How does a small antibody domain grip a mostly helical surface where oily side chains lie among charged ones? The site on the bacterial ribonuclease VapC poses this problem: a binder must cover nonpolar groups without stranding their polar neighbors away from water.

The target's sequence is MIAERILIDASVWIEYFRNQSQNIVDFVMEIARNSEICVPRVVLAELMQGAKSEKELSAIAEFMDAFTIIDQTDHTWVKAGRLSHALRKKGKNVHLTDCYIAVIAQENSCAVLTLDEHFKDIRHHTRLDLVDIDR

The starting nanobody's sequence is EVQLVESGGGLVQPGGSLTLSCAASGFTGRIILDAWYRQAPGKKRELVAGIFRSGFTIYMDSVKGRFTISRDNAKNSVYLQMNSLRAEDTAVYYCARYEKYPGSPYLILHWGQGTLVTVSS

Predicted starting complex, target first:
Amino acid sequence: MIAERILIDASVWIEYFRNQSQNIVDFVMEIARNSEICVPRVVLAELMQGAKSEKELSAIAEFMDAFTIIDQTDHTWVKAGRLSHALRKKGKNVHLTDCYIAVIAQENSCAVLTLDEHFKDIRHHTRLDLVDIDR
Amino acid sequence: EVQLVESGGGLVQPGGSLTLSCAASGFTGRIILDAWYRQAPGKKRELVAGIFRSGFTIYMDSVKGRFTISRDNAKNSVYLQMNSLRAEDTAVYYCARYEKYPGSPYLILHWGQGTLVTVSS
């Protein structure tokens, strides 16, 4: 059963827009037909930071605007910091932004679709739902 | 009533060119992506090229440099220019449109009927 709400992180979107992997493009569009795609503003920022042209910037902005923008709570960053700290105590050095993605996904009842292996470490520590990509 | 109608398929020699056209009508939602897919006998339907509302384009690797997707907003039409055609390009080509309606969290995918392209000596 596919999750009702899915947060697609920047790693997948970068593959979608830049490398045009057939499997990723097809999978993302299939998910978009069956699930609500949720976009936190930090993911938009990551995509903007990585864009190579003004044409790509415009495409990202317009395309993401078609999906559901999700917002953080007053406590989202603090929770992300606490999660990062807890993972580090277990020997897992996960970037703060990935911890933020995990927290905002849980706050919004989203499963996370990602190509970043660090989210497996987060799932082992929390109850984060991950969507498996058929590579 | 929404419609996508393909035209321009046919028989062509290797190295030849064809232009596929897709006329769209009846759409009332936000257009997210216009695309060409193809399906060869016994194979899965695969994305060939796509064009976003902004004009940003994507292509499968095997057609990069040979195929060009374009859109004419005034005619509400999408085109696929296919150059340097090869036998492996033989397939039924489908126009597709991803659309979003207000109040729906999901994309809606529409298909055309398909147009056959045969590349053969």
């Amino acid at each position: 059963m596919i999750a009702e709400r899915i947060l697609i992180d920047a790693s997948v979107w970068i593959e979608y827009f830049r490398n045009q992997s057939q499997n990723i493009v097809d999978f993302v569009m299939e998910i978009a037909r069956n699930s609500e795609i949720c976009v936190p503003r930090v993911v938009l920022a990551e995509l903007m930071q990585g864009a190579k042209s003004e044409k790509e910037l415009s495409a990202i902005a317009e395309f993401m605007d078609a999906f559901t923008i999700i917002d953080q709570t007053d406590h989202t960053w603090v929770k992300a910091g606490r999660l990062s700290h807890a993972l580090r105590k277990k020997g897992k050095n996960v970037h703060l932004t990935d911890c933020y993605i995990a927290v905002i996904a849980q706050e919004n009842s989203c499963a996370v679709l990602t190509l970043d292996e660090h989210f497996k470490d987060i799932r082992h520590h929390t109850r984060l739902d991950l969507v498996d990509i058929d590579r | 009533e929404v419609q996508l109608v393909e035209s321009g398929g046919g028989l062509v020699q290797p190295g030849g060119s064809l232009t596929l056209s897709c006329a769209a009508s009846g759409f009332t939602g936000r257009i997210i992506l216009d695309a060409w897919y193809r399906q060869a006998p016994g194979k899965k339907r695969e994305l060939v090229a796509g064009i976003f509302r902004s004009g940003f384009t994507i292509y499968m690797d095997s057609v990069k440099g040979r195929f060009t997707i374009s859109r004419d907003n005034a005619k509400n039409s999408v085109y696929l220019q296919m150059n340097s055609l090869r036998a492996e390009d033989t397939a039924v080509y489908y126009c597709a449109r991803y659309e979003k309606y207000p109040g729906s969290p999901y994309l809606i995918l529409h298909w055309g009927q398909g147009t056959l392209v045969t590349v053969s000596s």

Numbering runs sequentially along each chain, not by an antibody scheme. All structures and binding effects here are model predictions, and experiments might show otherwise. Each step makes a substitution in the parent, the best binder so far.

## Step 1: p.Ile31Thr

The binder's Ile31, in CDR1, has no steady target contact. How would you classify the effect of p.Ile31Thr on affinity: enhancing, neutral or detrimental?

Enhancing, by prediction, so it is carried forward. Threonine makes no steady contact either, and the interface does not explain the gain.

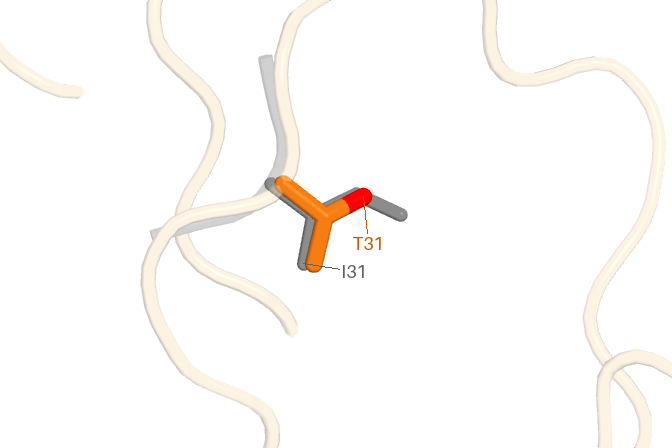
The p.Ile31Thr site, old side chain gray and new orange, with no target residue (blue in close-ups) near enough to draw. Throughout, dashed lines are the polar contacts of just the one model drawn; the text follows the consensus of the predictions, so the two can differ.

## Step 2: p.Thr57Ala

Thr57, in CDR2, only grazes target Gln20. Does p.Thr57Ala make this a weaker binder?

No, a stronger one is predicted, and it becomes the parent. Alanine also just brushes Gln20, while binder Ser54 loses a backbone hydrogen bond to target Glu62. Neither accounts for the improvement.

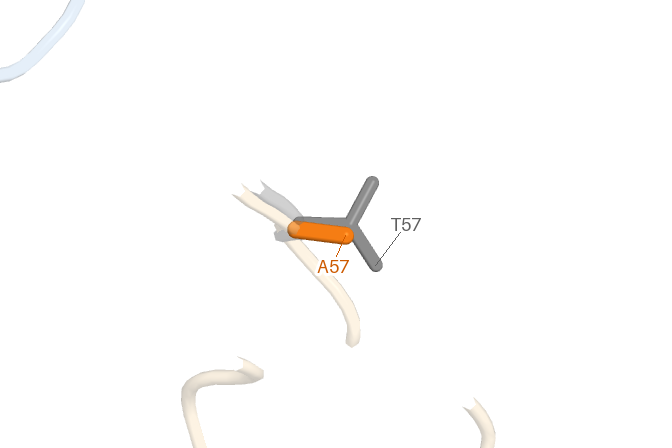
The p.Thr57Ala site, with no target residue close enough to show.

## Step 3: p.Leu107Ile

Leu107, in CDR3, rests against target Ala32 and Phe67 and shares a backbone hydrogen bond with Ala32. Is it true, as my colleague thinks, that p.Leu107Ile binds more poorly than the parent?

Yes, far more poorly in the prediction, so leucine stays. Isoleucine keeps those contacts, but binder Tyr98 loses target Arg33. Branching nearer the backbone may disturb the loop's fit.

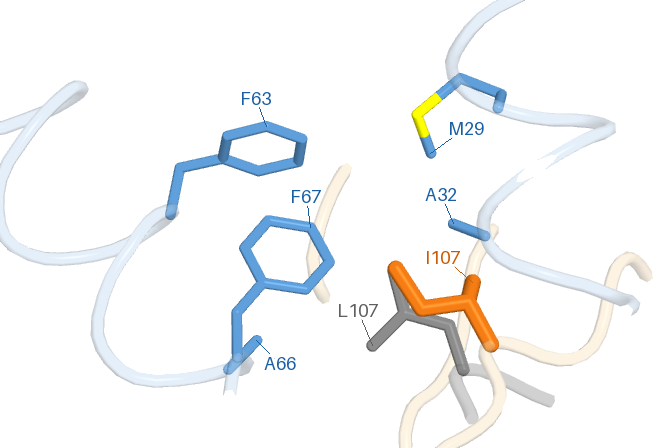
The p.Leu107Ile substitution among target Met29, Ala32, Phe63, Ala66 and Phe67.

## Step 4: p.Tyr98Ile

Tyr98, in CDR3, lies against target Met29 and Arg33. True or false: p.Tyr98Ile binds less tightly than the parent?

True, as modelled, and tyrosine remains. Isoleucine reaches only Met29. Elsewhere, binder Tyr37 gains a hydrogen bond to target Asp26, but contacts with target Phe17 and Gln20 are lost. The shorter side chain may let the binder settle differently.

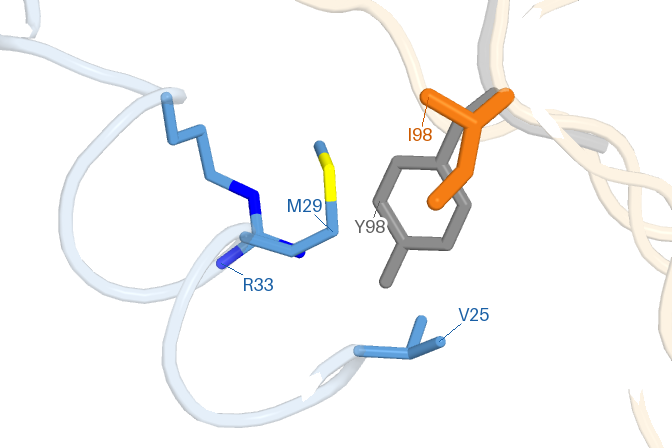
The p.Tyr98Ile substitution beside target Val25, Met29 and Arg33.

## Step 5: p.Leu107Met

Return to binder Leu107, against target Ala32 and Phe67. Is p.Leu107Met enhancing, neutral or detrimental?

Detrimental to predicted affinity, so the parent stands. Methionine preserves the contacts and adds target Phe63. Since both replacements fare worse, leucine's shape probably matters more than extra reach.

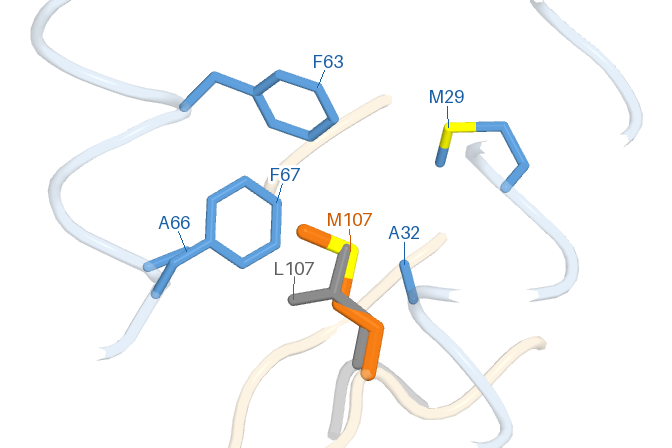
The p.Leu107Met substitution among target Met29, Ala32, Phe63, Ala66 and Phe67.

## Step 6: p.Phe52Leu

Phe52, in CDR2, nestles against target Phe17, Ala59 and Phe63. Does p.Phe52Leu weaken binding?

No, computed binding is about unchanged, and the parent keeps phenylalanine. Leucine trades Phe17 for target Glu62, and binder Ser54 shifts its hydrogen bonding from target Lys55 to Glu62. Gains and losses may cancel.

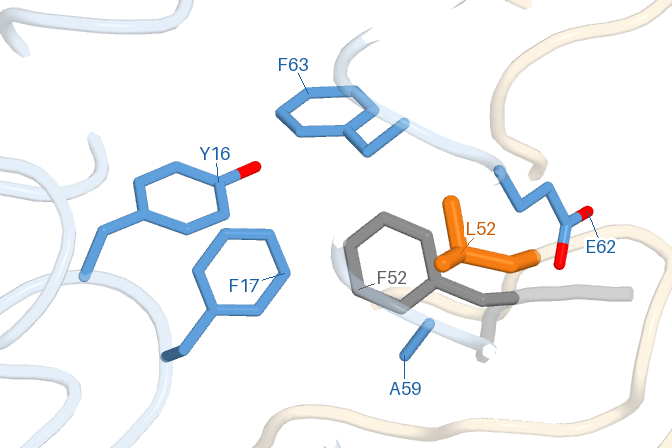
The p.Phe52Leu substitution with target Tyr16, Phe17, Ala59, Glu62 and Phe63.

## Step 7: p.Phe56Val

Phe56, also in CDR2, touches target Phe17, Lys55, Glu56 and Ala59. My colleague expects p.Phe56Val to bind more poorly; would you agree?

The prediction does, by a wide margin, and valine is set aside. It scarcely reaches Ala59, and binder Ser54 loses its hydrogen bond to target Lys55. Valine seems too small to replace the ring.

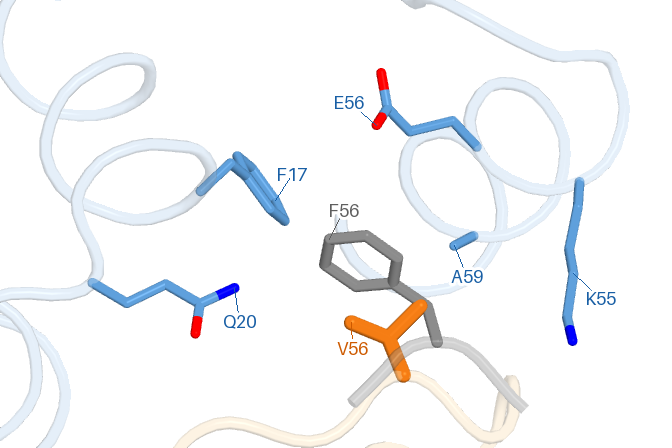
The p.Phe56Val substitution with target Phe17, Gln20, Lys55, Glu56 and Ala59.

## Step 8: p.Tyr106Asp

Tyr106, in CDR3, lies along target Arg33, Asn34 and Ser35. True or false: p.Tyr106Asp loosens the grip?

True; predicted binding is far weaker, so tyrosine stays. Aspartate makes no lasting contact, even with the positively charged Arg33. This helix end apparently suits a broad ring better than a short acid.

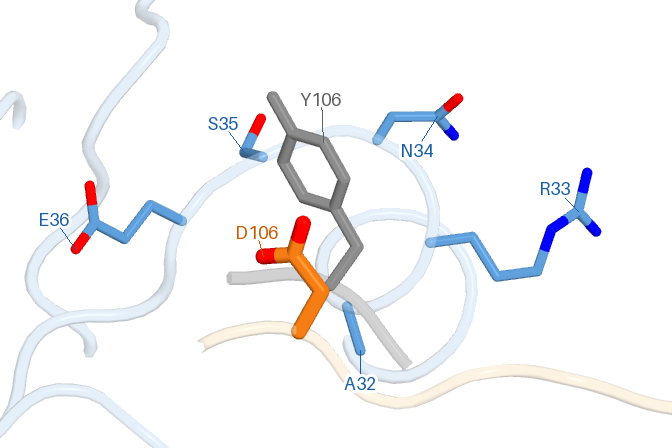
The p.Tyr106Asp substitution alongside target Ala32 through Glu36.

## Step 9: p.Arg30Ser

Arg30, in CDR1, forms a salt bridge with target Asp65 and a hydrogen bond to its backbone. Would you call p.Arg30Ser enhancing, neutral or detrimental?

Detrimental, as computed, and it is dropped. Serine holds no steady contact. Binder Ser54 regains its backbone bond to target Glu62, which seemingly cannot offset the lost charge pair.

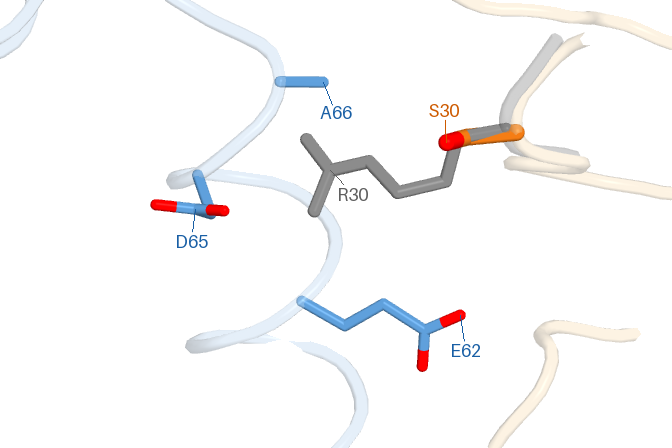
The p.Arg30Ser substitution near target Glu62, Asp65 and Ala66.

## Step 10: p.Arg30Trp

Binder Arg30 is still paired with target Asp65. Does p.Arg30Trp make a weaker binder?

Yes, weaker in the model, so arginine remains. Tryptophan finds no steady partner, although small contacts appear elsewhere. With both small and large neutral replacements losing ground, charge and hydrogen bonding look more important than bulk.

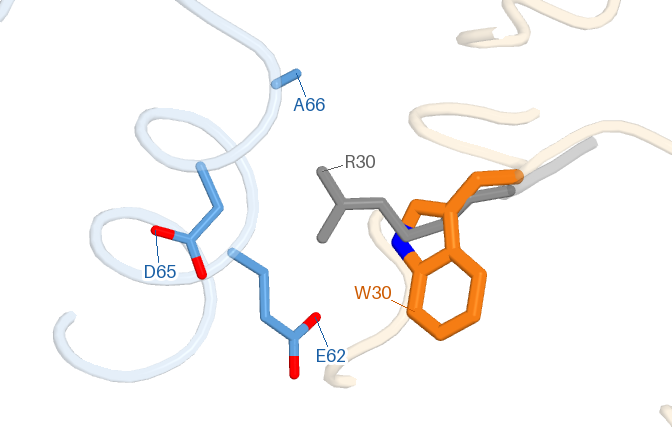
The p.Arg30Trp substitution near target Glu62, Asp65 and Ala66.

## Step 11: p.Phe56Glu

Consider binder Phe56 again, against target Phe17, Lys55, Glu56 and Ala59. Is my colleague right that p.Phe56Glu binds more poorly?

Yes, predicted affinity falls sharply, and the parent stands. Glutamate merely skims Phe17 and Ala59, and binder Phe52 loses both. As with valine, the missing ring is the likely cause; repulsion from target Glu56 may add to it.

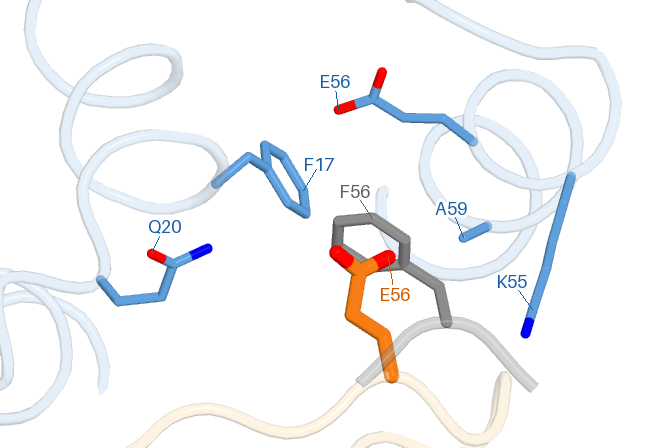
The p.Phe56Glu substitution with target Phe17, Gln20, Lys55, Glu56 and Ala59.

## Step 12: p.Ile58Leu

Ile58, in CDR2, leans on target Tyr16 and Gln20. True or false: p.Ile58Leu binds less tightly than the parent?

False; it is predicted to bind more tightly and becomes the parent. Leucine keeps both contacts, and binder Ala57 gains a backbone hydrogen bond to Gln20. Moving the branch outward may give the backbone room to approach.

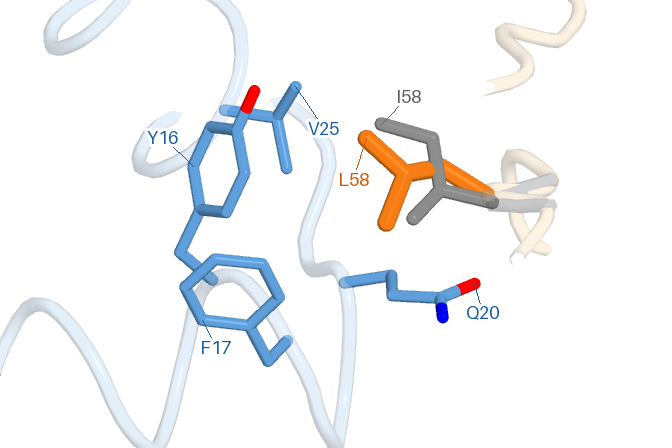
The p.Ile58Leu substitution beside target Tyr16, Phe17, Gln20 and Val25.

## Step 13: p.Arg53Tyr

Arg53, in CDR2, rests on target Glu62. Where does p.Arg53Tyr belong: enhancing, neutral or detrimental?

Roughly neutral, by prediction, so it is not adopted. Tyrosine makes a backbone hydrogen bond to Glu62, while binder Ser54 loses its bond to target Lys55, perhaps an even exchange.

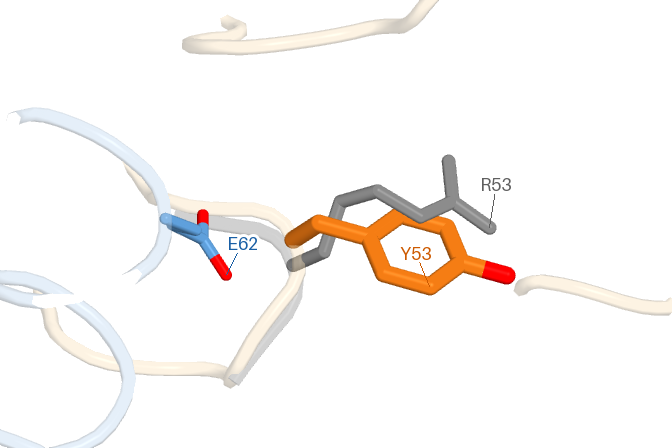
The p.Arg53Tyr substitution next to target Glu62.

## Step 14: p.Ser54Leu

Ser54, in CDR2, hydrogen-bonds to the backbone of target Lys55 and touches target Ser58. Does p.Ser54Leu weaken the binder?

No, modelled binding is much the same, and serine stays. Leucine retains Ser58 without the hydrogen bond, suggesting that this bond adds little or that nonpolar contact compensates.

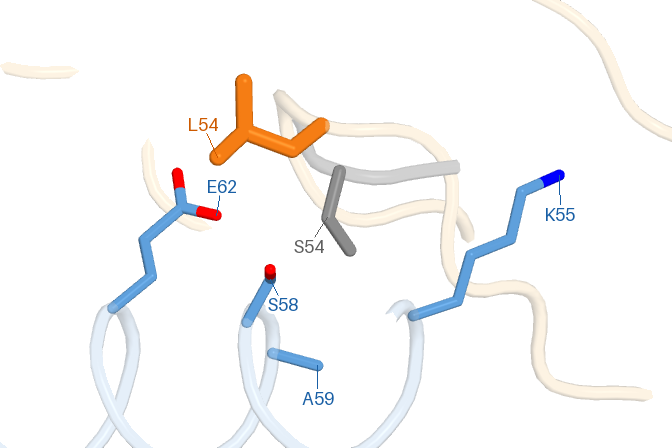
The p.Ser54Leu substitution with target Lys55, Ser58, Ala59 and Glu62.

## Step 15: p.Arg53Lys

Binder Arg53 still lies against target Glu62. My colleague suspects that p.Arg53Lys binds more poorly; is that so?

No, predicted binding is comparable, and the parent is retained. Lysine also rests on Glu62. Since tyrosine serves about equally, positive charge seems unnecessary here.

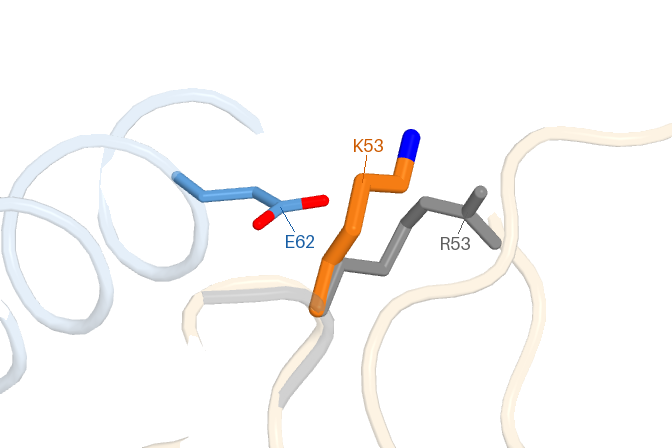
The p.Arg53Lys substitution next to target Glu62.

## What does this target want?

The best design is p.Ile31Thr + p.Thr57Ala + p.Ile58Leu, with a confidently modelled interface and far better predicted binding than the start.

Its sequence is EVQLVESGGGLVQPGGSLTLSCAASGFTGRTILDAWYRQAPGKKRELVAGIFRSGFALYMDSVKGRFTISRDNAKNSVYLQMNSLRAEDTAVYYCARYEKYPGSPYLILHWGQGTLVTVSS

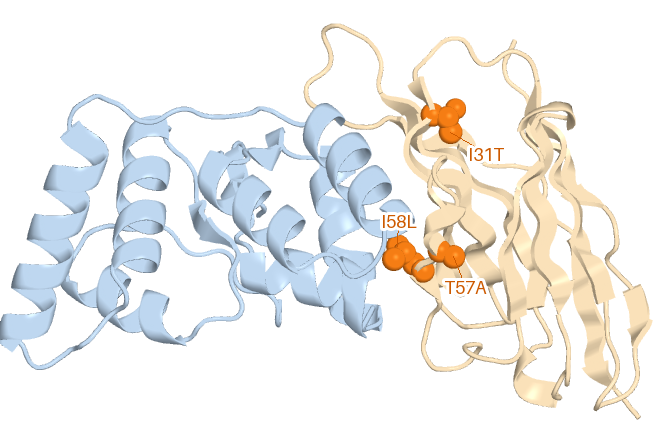
The final complex, target pale blue and binder pale orange, with the side chains from p.Ile31Thr + p.Thr57Ala + p.Ile58Leu as orange spheres.

The predictions favor a binder with aromatic rings at Phe56, Tyr98 and Tyr106, leucine at 107 against target Ala32 and Phe67, and Arg30 paired with target Asp65. They also prefer the binder's Leu58 to isoleucine, along with Thr31 and Ala57, whose benefits the contacts leave unexplained. Binder positions 52, 53 and 54 tolerate the substitutions tried.

They argue against replacing those rings with smaller aliphatic or acidic side chains, removing the charge at binder position 30, or treating similar nonpolar residues as interchangeable at 58 and 107.